# Fitting a helical binder to a sheet and its acidic loops

The site on this DUF2442 domain-containing protein from Runella poses a mixed chemical problem. Its strands expose greasy side chains, while the loops beside them carry acids and backbone groups that are costly to strip of water. A binder has to deal with both at once. All the structures and binding effects here come from computation, and none has been measured.

The target sequence: MTQLQGYIGIQPTIKKIGFTSGGKMSVEFLDGRKIVTPLNRFPSIEKLSAQQRKAWQIIDGIMFSFVDCDEVYHISQLLGKDEFEK

The starting design, a 93-residue minibinder: HEKERLLARLRRLIHKAAPILVEHRSAKAEAAYGKEVSEADAQRVLQRVLERAEERLEELRKQEEITAEDVQELVDAVVEFVIEYILEVIAAQ

Backbone model:
């Protein structure tokens, strides 16, 4: 493996899910990266109560959901990459 | 009952996640080993994973309480089932 700058070739793996002031979702990765996103494109998460948001689940390091959420999300959806997998 | 409602939601979560996991892990295994995981094999893996997940859900039903840690362990176990069965498919070739 060649030494590349940035995160080329490094699979982002979820460490934890949080929610920031201002009502945004924060996804923190093991490698120190963090993605902060508004929830308007994640209505099934947006409708969860604060208590329900604490019950997040990490699935294989690359997906997440919540006990009371009917959707399963892949980390690629945070960056719009789902279209590449059709 | 609250416990039954939780178990039903966990089952729903697993049924949504497992097909995605099988597809993801099949693609990784094909790339890593240069062998194909057919759609028929993937469906058999999925059915076995869901059967094992049901066994784990029944184990949880027997507990007095189901903790957040139990839920994450169940999810982790499903991931392990997927990996195990995909590798069996690869090894059988």
């Amino acid at each position: 493996m060649t030494q590349l700058q940035g995160y080329i070739g490094i699979q982002p793996t979820i460490k934890k899910i949080g929610f920031t002031s201002g009502g945004k979702m924060s996804v923190e990765f093991l490698d120190g990266r963090k993605i902060v996103t508004p929830l308007n494109r994640f209505p099934s998460i947006e409708k969860l109560s604060a208590q329900q948001r604490k019950a997040w689940q990490i699935i294989d390091g690359i997906m997440f959901s919540f006990v009371d959420c009917d959707e399963v999300y892949h980390i690629s959806q945070l960056l719009g990459k789902d279209e590449f997998e059709k | 009952h609250e416990k039954e409602r939780l178990l039903a939601r966990l089952r729903r979560l697993i049924h949504k996640a497992a097909p995605i996991l099988v597809e993801h892990r099949s693609a990784k295994a094909e790339a890593a080993y240069g062998k194909e995981v057919s759609e028929a094999d993937a469906q058999r893996v999925l059915q076995r994973v869901l059967e094992r997940a049901e066994e784990r859900l029944e184990e949880l039903r027997k507990q007095e309480e189901i903790t957040a840690e139990d839920v994450q362990e169940l999810v982790d176990a499903v991931v392990e089932f997927v990996i195990e069965y995909i590798l069996e498919v690869i090894a059988a070739q």

The binder meets the target with helix 1, which includes positions 5 to 27, and helix 3, which includes positions 68 to 79. Each design is built on the running best and compared with it.

## Helix 1, from one acidic loop to the other

What does p.Leu6Arg/p.Arg25Met do? The binder's Leu6 grazes target Val67, and its Arg25 forms a salt bridge with target Asp60. Predicted binding is reduced. Arg6 pairs with target Asp68, but Met25 merely rests against Asp60, and the binder's Arg12 loses target Asp70. The new charge pair may not repay those lost.

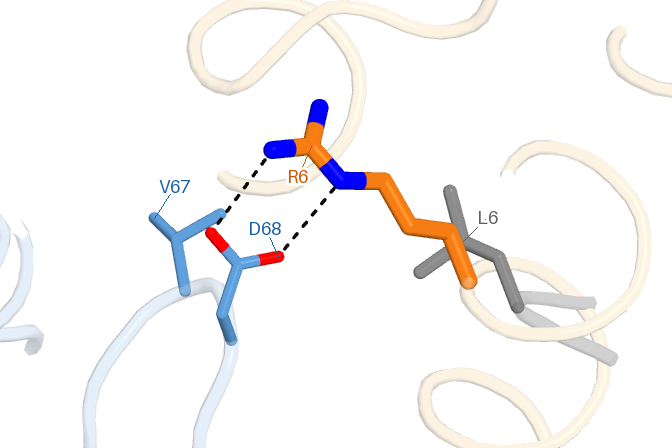
Close-up of p.Leu6Arg by target Val67 and Asp68, with the old binder laid onto the new pose, the old side chain gray, the new one orange and target residues blue. The close-ups each come from a single predicted structure, whose polar contacts are dashed; the text follows the consensus of the predictions, so the two can differ.

How does p.Arg25Val/p.Gln72Glu fare? Besides Arg25's salt bridge, this involves binder Gln72, which hydrogen-bonds to the backbone of target Ile58. The design comes out far behind in the prediction. No reliable pose emerges, so we can only suspect that removing a positive charge and adding a negative one suits this acidic site poorly.

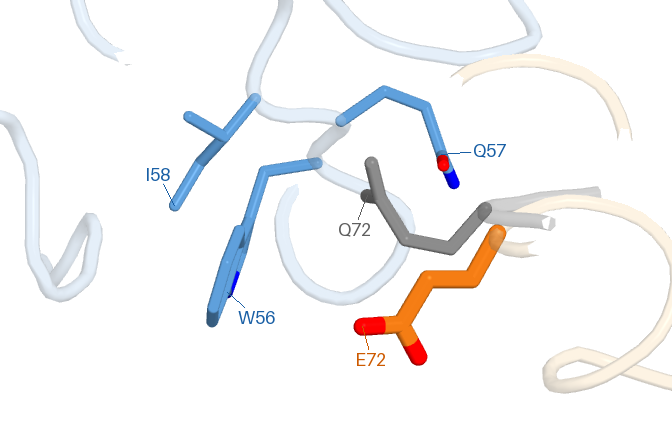
The p.Gln72Glu change by target Trp56, Gln57 and Ile58, with the variant laid onto the earlier pose.

What about p.Leu21Tyr? The binder's Leu21 lies against target Ile59, Asp60 and Met63. The modelled interaction gets weaker. Tyr21 hydrogen-bonds to Asp60 but leaves Ile59 and Met63, suggesting that leucine's nonpolar fit is worth more than the added bond.

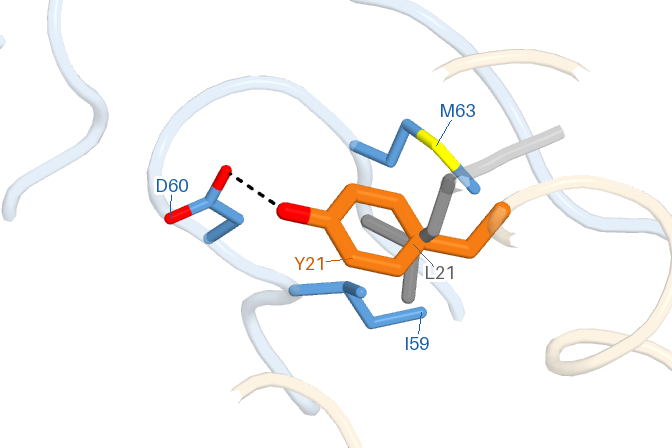
The p.Leu21Tyr change by target Ile59, Asp60 and Met63.

Where does p.Ala17Gln/p.Ala27Lys lead? The binder's Ala17 touches target Ile59, while Ala27 has no lasting contact. Predicted affinity rises sharply, and this becomes the running best. Gln17 keeps Ile59 and reaches target Ser65 with a hydrogen bond, and binder Ile20 picks up target Phe84. Lys27 makes no steady contact, though its charge could complement the acidic target. The two changes cannot be credited separately.

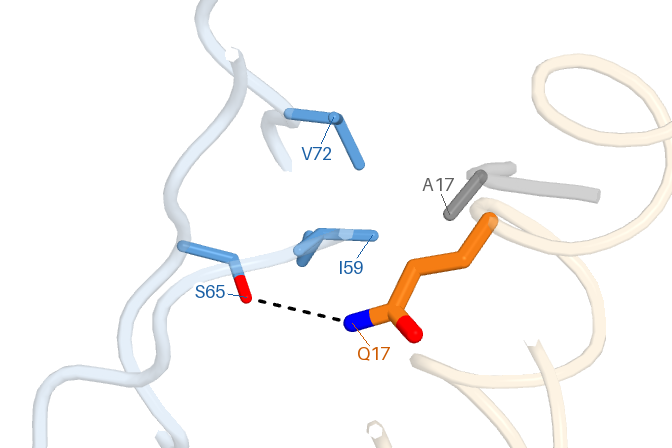
The p.Ala17Gln change by target Ile59, Ser65 and Val72.

## The loop around target Asp68 and the edge of the site

Does p.Arg5Glu/p.Leu10Met matter? The binder's Arg5 has no regular partner, and Leu10 only brushes target Val67. This design is expected to be a weaker binder. Neither new residue holds a contact, and the bridge from binder Arg12 to target Asp70 disappears. Reversing a charge near an acidic loop may be costly even at a distance.

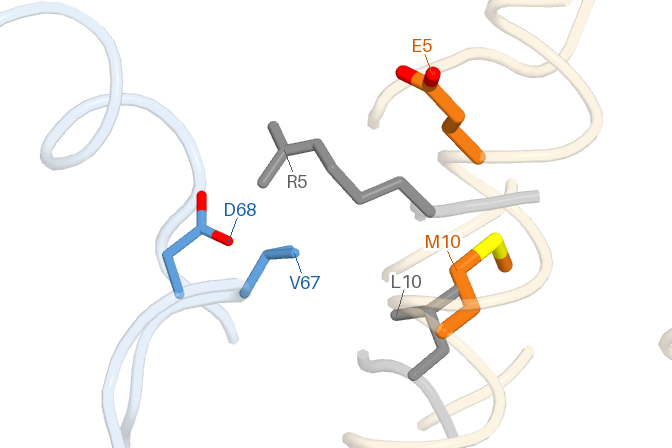
The p.Leu10Met/p.Arg5Glu changes by target Val67 and Asp68.

What happens with p.Arg5Glu/p.Leu13Phe? The same charge reversal now accompanies a change at binder Leu13, which rests on target Val67. Predicted affinity falls steeply. Phe13 spreads over target Gln57, Ser65, Phe66 and Val67, but binder Arg12 and Lys16 lose their bonds to target Asp70, and binder Ile20 leaves target Met63. The ring may be displacing its neighbours.

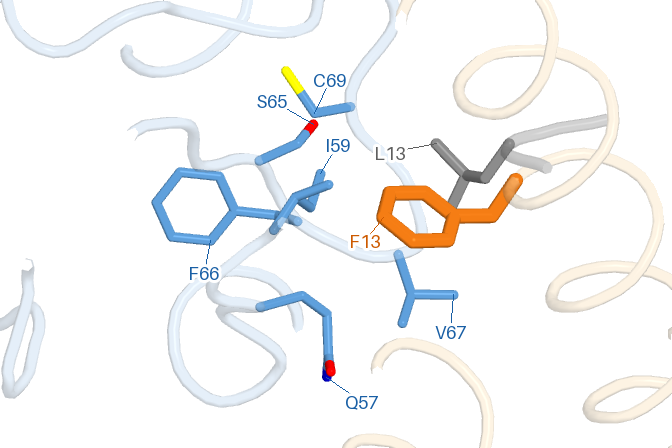
The p.Leu13Phe change by target Gln57, Ile59, Ser65, Phe66, Val67 and Cys69.

And p.His24Tyr? The binder's His24 sits against target Ile62. Predicted binding is essentially unchanged, so His24 stays. Tyrosine makes the same contact, and either ring seems to serve.

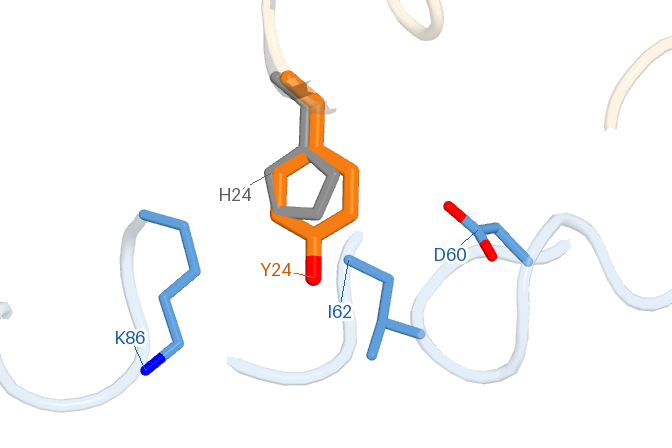
The p.His24Tyr change by target Asp60, Ile62 and Lys86.

What comes of p.Arg9Lys/p.Leu13Phe? The binder's Arg9 bridges to target Asp68 and Asp70 and hydrogen-bonds to the backbone of target Val67, the residue Leu13 leans on. The modelled interaction gets much weaker. Lys9 retains only the Asp68 bridge, and Phe13 touches only target Ser65. Lysine probably cannot match the spread of arginine's hydrogen-bond donors, though phenylalanine may share the blame.

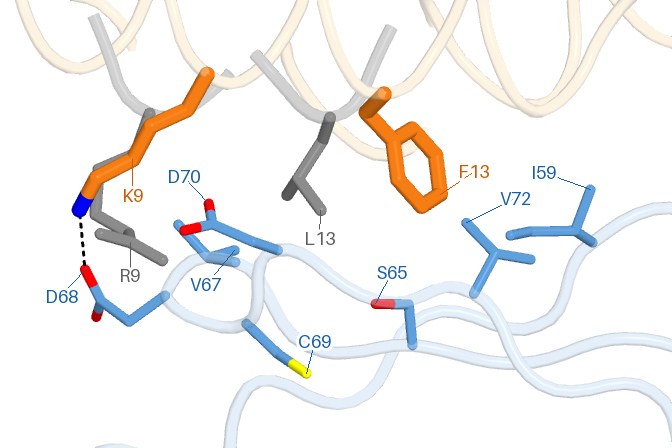
The p.Leu13Phe/p.Arg9Lys changes by target Ile59, Ser65, Val67, Asp68, Cys69, Asp70 and Val72.

## The strands and their flanking acids

How does p.Gln17Val/p.Val75Ile compare? The binder's Gln17 contacts target Ile59 and Ser65, and its Val75 covers target Gln57 and Ile59. The pair comes out behind in the prediction. Ile75 adds no new partner, while Val17 shifts to target Val72, which binder Ile20 lets go. Leaving Ser65 without Gln17's hydrogen bond may be part of the cost.

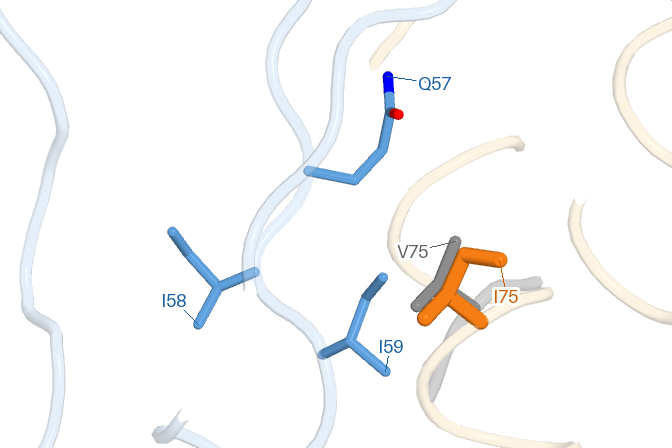
The p.Val75Ile change by target Gln57, Ile58 and Ile59.

What is the effect of p.Leu6Met/p.Arg9Trp? The binder's Leu6 now rests on target Val67, beside Arg9 and its bridges to target Asp68 and Asp70. Predicted binding is greatly reduced. Met6 hardly reaches Val67. Trp9 lies along the loop and bonds to the backbone of target Cys69, but a neutral ring forms no salt bridges, a likely reason for the drop.

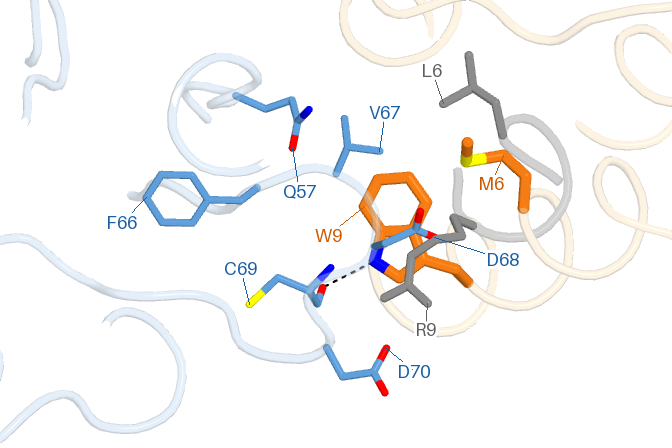
The p.Arg9Trp/p.Leu6Met changes by target Gln57, Phe66, Val67, Asp68, Cys69 and Asp70.

What follows from p.Arg25Glu/p.Val79Asn? Both original binder residues meet target Asp60, Arg25 through charge and Val79 through packing. This is expected to be a far weaker binder. The model finds no dependable pose, so there are no contacts to explain it, although disturbing Asp60's partners on both helices is a plausible cause.

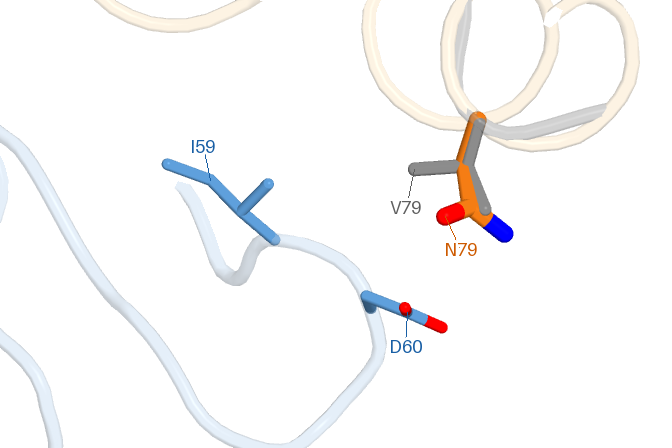
The p.Val79Asn change by target Ile59 and Asp60, with the variant laid onto the earlier pose.

And if the pairing is p.Gln17Val/p.Arg25Glu? Again, binder Gln17 starts on target Ile59 and Ser65, and Arg25 on target Asp60. Predicted affinity holds about level, and neither change is kept. Glu25 puts a like charge near Asp60, while Val17 settles on target Met63 and Val72. Nonpolar packing may offset the repulsion, and the Arg25 bridge appears dispensable in this setting.

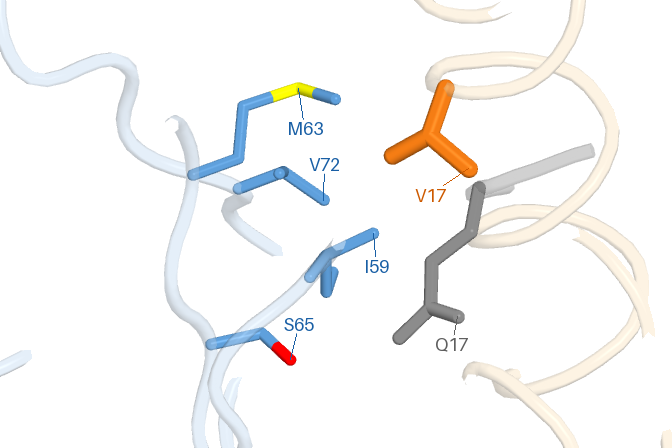
The p.Gln17Val change by target Ile59, Met63, Ser65 and Val72.

What does p.Leu13Lys/p.Val75Tyr bring? The binder's Leu13 touches target Val67, and its Val75 touches target Gln57 and Ile59. The design comes out ahead in the prediction and becomes the running best. Lys13 hydrogen-bonds to target Ser65 and the backbones of Phe66 and Cys69, and lies against target Val72. Tyr75 keeps valine's partners, and binder Lys16 gains a bridge to target Glu71. Lysine's amine seems well matched to this cluster of oxygens, though both changes may contribute.

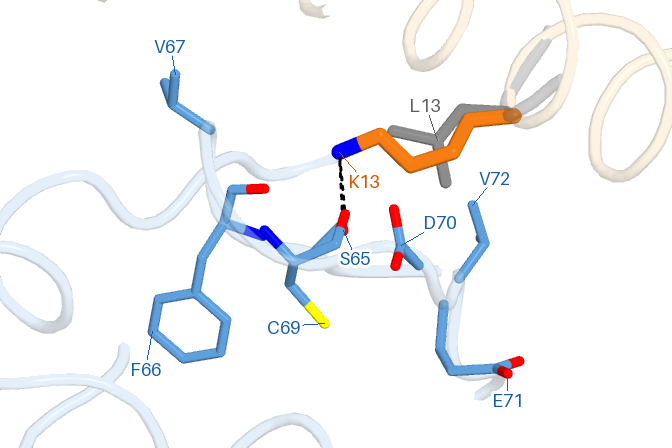
The p.Leu13Lys change by target Ser65, Phe66, Val67, Cys69, Asp70, Glu71 and Val72, with the old binder laid onto the new pose.

## Where the two helices meet the sheet

How does helix 3 respond to p.Val71Trp/p.Val79Asn? The binder's Val71 sits on target Gln57, and Val79 on target Asp60. Predicted affinity falls a long way. Both replacements make only glancing contact, and binder Ala68 and Gln72 lose their hydrogen bonds to target Gln57 and Ile58. A bulky tryptophan, a polar asparagine or both may unseat the helix.

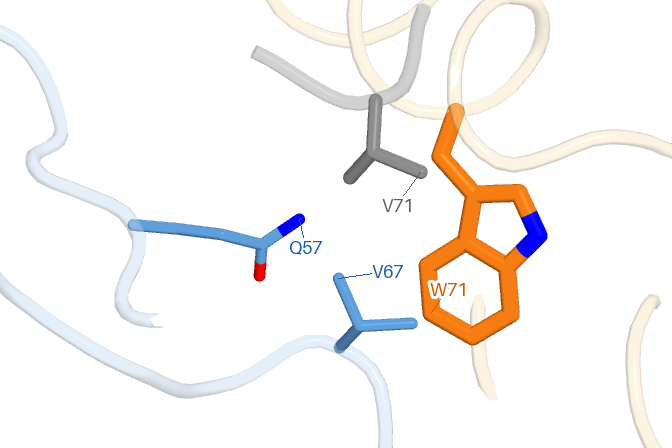
The p.Val71Trp change by target Gln57 and Val67.

What of p.Leu21Tyr/p.Val71Leu? The binder's Leu21 spans target Ile59, Asp60 and Met63, while its Val71 meets target Gln57. The modelled interaction gets considerably weaker. Tyr21 again bonds to Asp60 and gives up Ile59, as does binder Gln17, and Leu71 moves from Gln57 to target Val67. Larger side chains appear to spoil the fit against this strand.

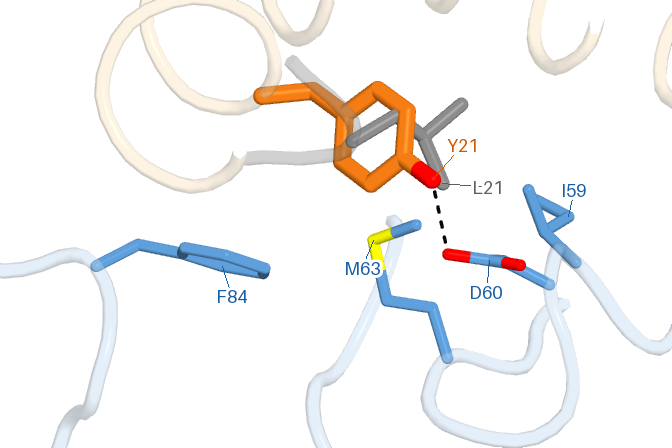
The p.Leu21Tyr change by target Ile59, Asp60, Met63 and Phe84.

What does p.Gln17Val do alone? In the running best, binder Gln17 lies on target Ile59 and Met63 and no longer bonds to target Ser65. Predicted binding is improved, and the change is carried forward. Val17 nestles against target Met63 and Val72. With binder Lys13 now serving Ser65, position 17 may be free to be purely nonpolar, which would help explain why the earlier valine designs made no headway.

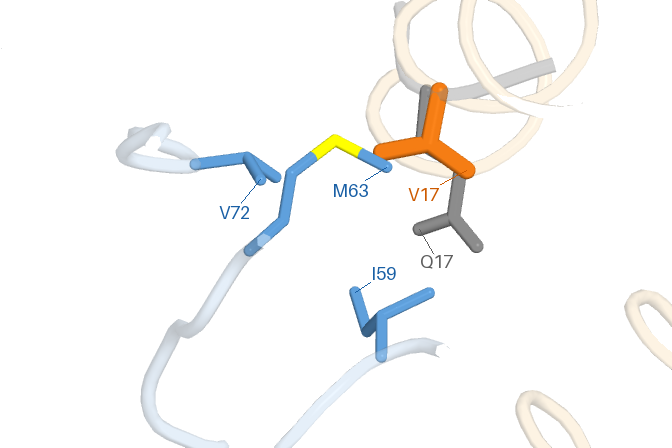
The p.Gln17Val change by target Ile59, Met63 and Val72.

Does p.Val79Ala make a difference? The binder's Val79 rests against target Asp60. Predicted binding stays about the same, and valine is retained. Alanine still reaches Asp60, so a small nonpolar group seems sufficient.

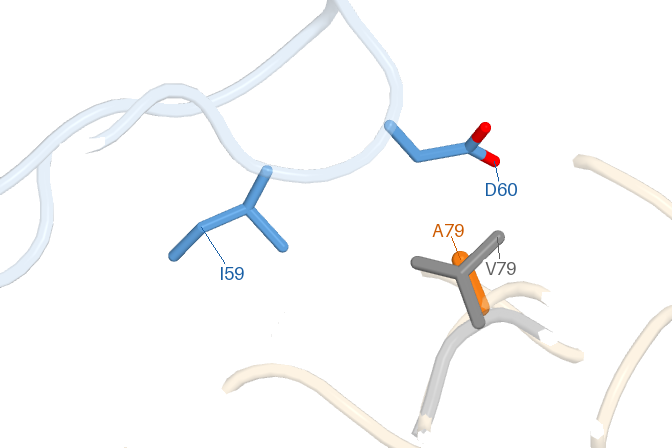
The p.Val79Ala change by target Ile59 and Asp60.

How does p.Lys13Arg turn out? The binder's Lys13 bonds to target Ser65, Phe66 and Cys69 and touches target Val72. Predicted affinity falls. Arg13 adds a bond to the backbone of target Val67, but loses the Ser65 bond and the Val72 contact, and binder Arg9 loses its bridge to target Asp68. The charge is the same, so the broader tip probably fits less well.

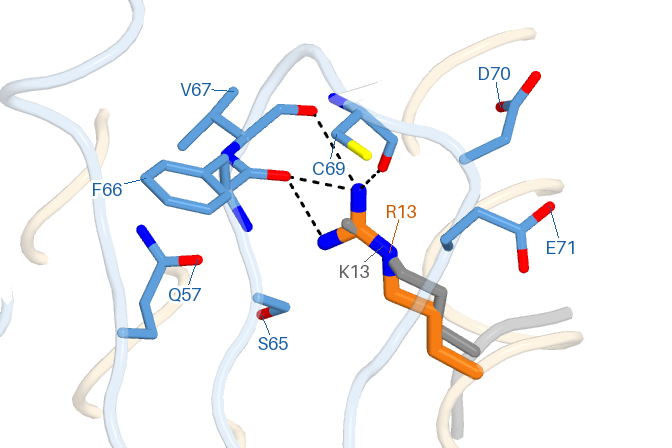
The p.Lys13Arg change by target Gln57, Ser65, Phe66, Val67, Cys69, Asp70 and Glu71.

What happens with p.Tyr75Leu? The binder's Tyr75 covers target Gln57 and Ile59. The design comes out behind in the prediction. Leucine keeps both partners, but binder Ala68 leaves target Ala55, and binder Val71 leaves target Gln57 and Val67. The ring may help seat helix 3 as a whole.

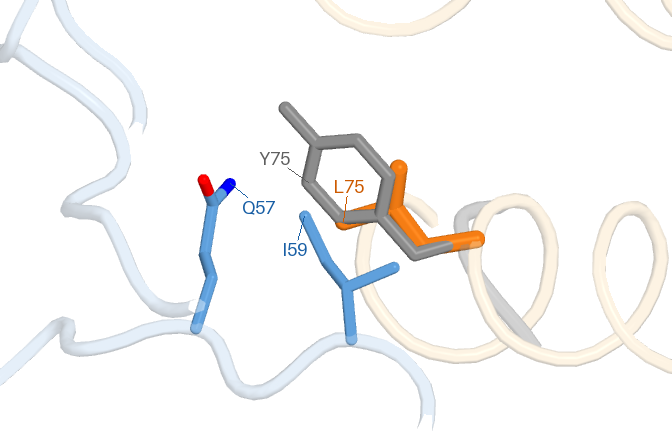
The p.Tyr75Leu change by target Gln57 and Ile59.

## The interface as a whole

The best design overall carries p.Leu13Lys/p.Ala17Val/p.Ala27Lys/p.Val75Tyr. It has a confidently modelled interface and is expected to be a much stronger binder than the starting design.

Its sequence: HEKERLLARLRRKIHKVAPILVEHRSKKAEAAYGKEVSEADAQRVLQRVLERAEERLEELRKQEEITAEDVQELYDAVVEFVIEYILEVIAAQ

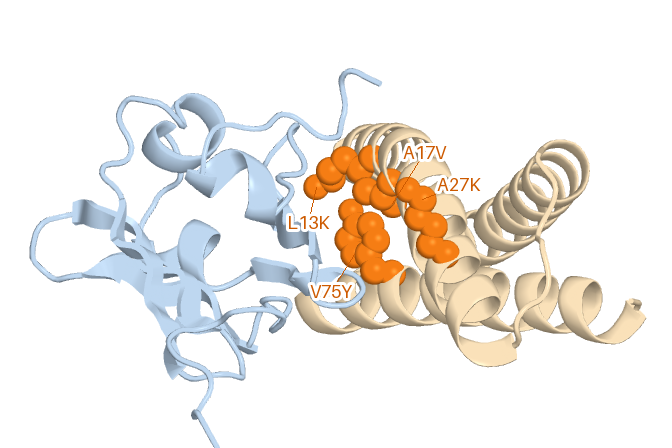
The final complex, with the target pale blue, the binder pale orange and the side chains that differ from the start as orange spheres.

The predictions favor positive charge along the target's Asp68 to Glu71 loop, supplied by binder Arg9, Arg12 and Lys16. At position 13 they favor lysine, whose slim chain brings an amine to target Ser65 and the nearby backbone. With that lysine present, they favor compact nonpolar packing on the target's Ile59, Met63 and Val72 patch, from binder Val17, Ile20 and Leu21.

On helix 3, the favored arrangement has Val71 and Tyr75 over target Gln57, with Gln72 bonded to the backbone of target Ile58. There is some latitude elsewhere: binder position 24 accepts histidine or tyrosine, and 79 accepts valine or alanine. Arg25 is a reasonable partner for target Asp60, though not always a necessary one.

The predictions argue against arginine at binder position 13 and tyrosine at 21. On the less direct evidence of paired changes, they also disfavor replacing Arg9, phenylalanine at 13, larger residues at 71, asparagine at 79, and glutamate at 5 or 72.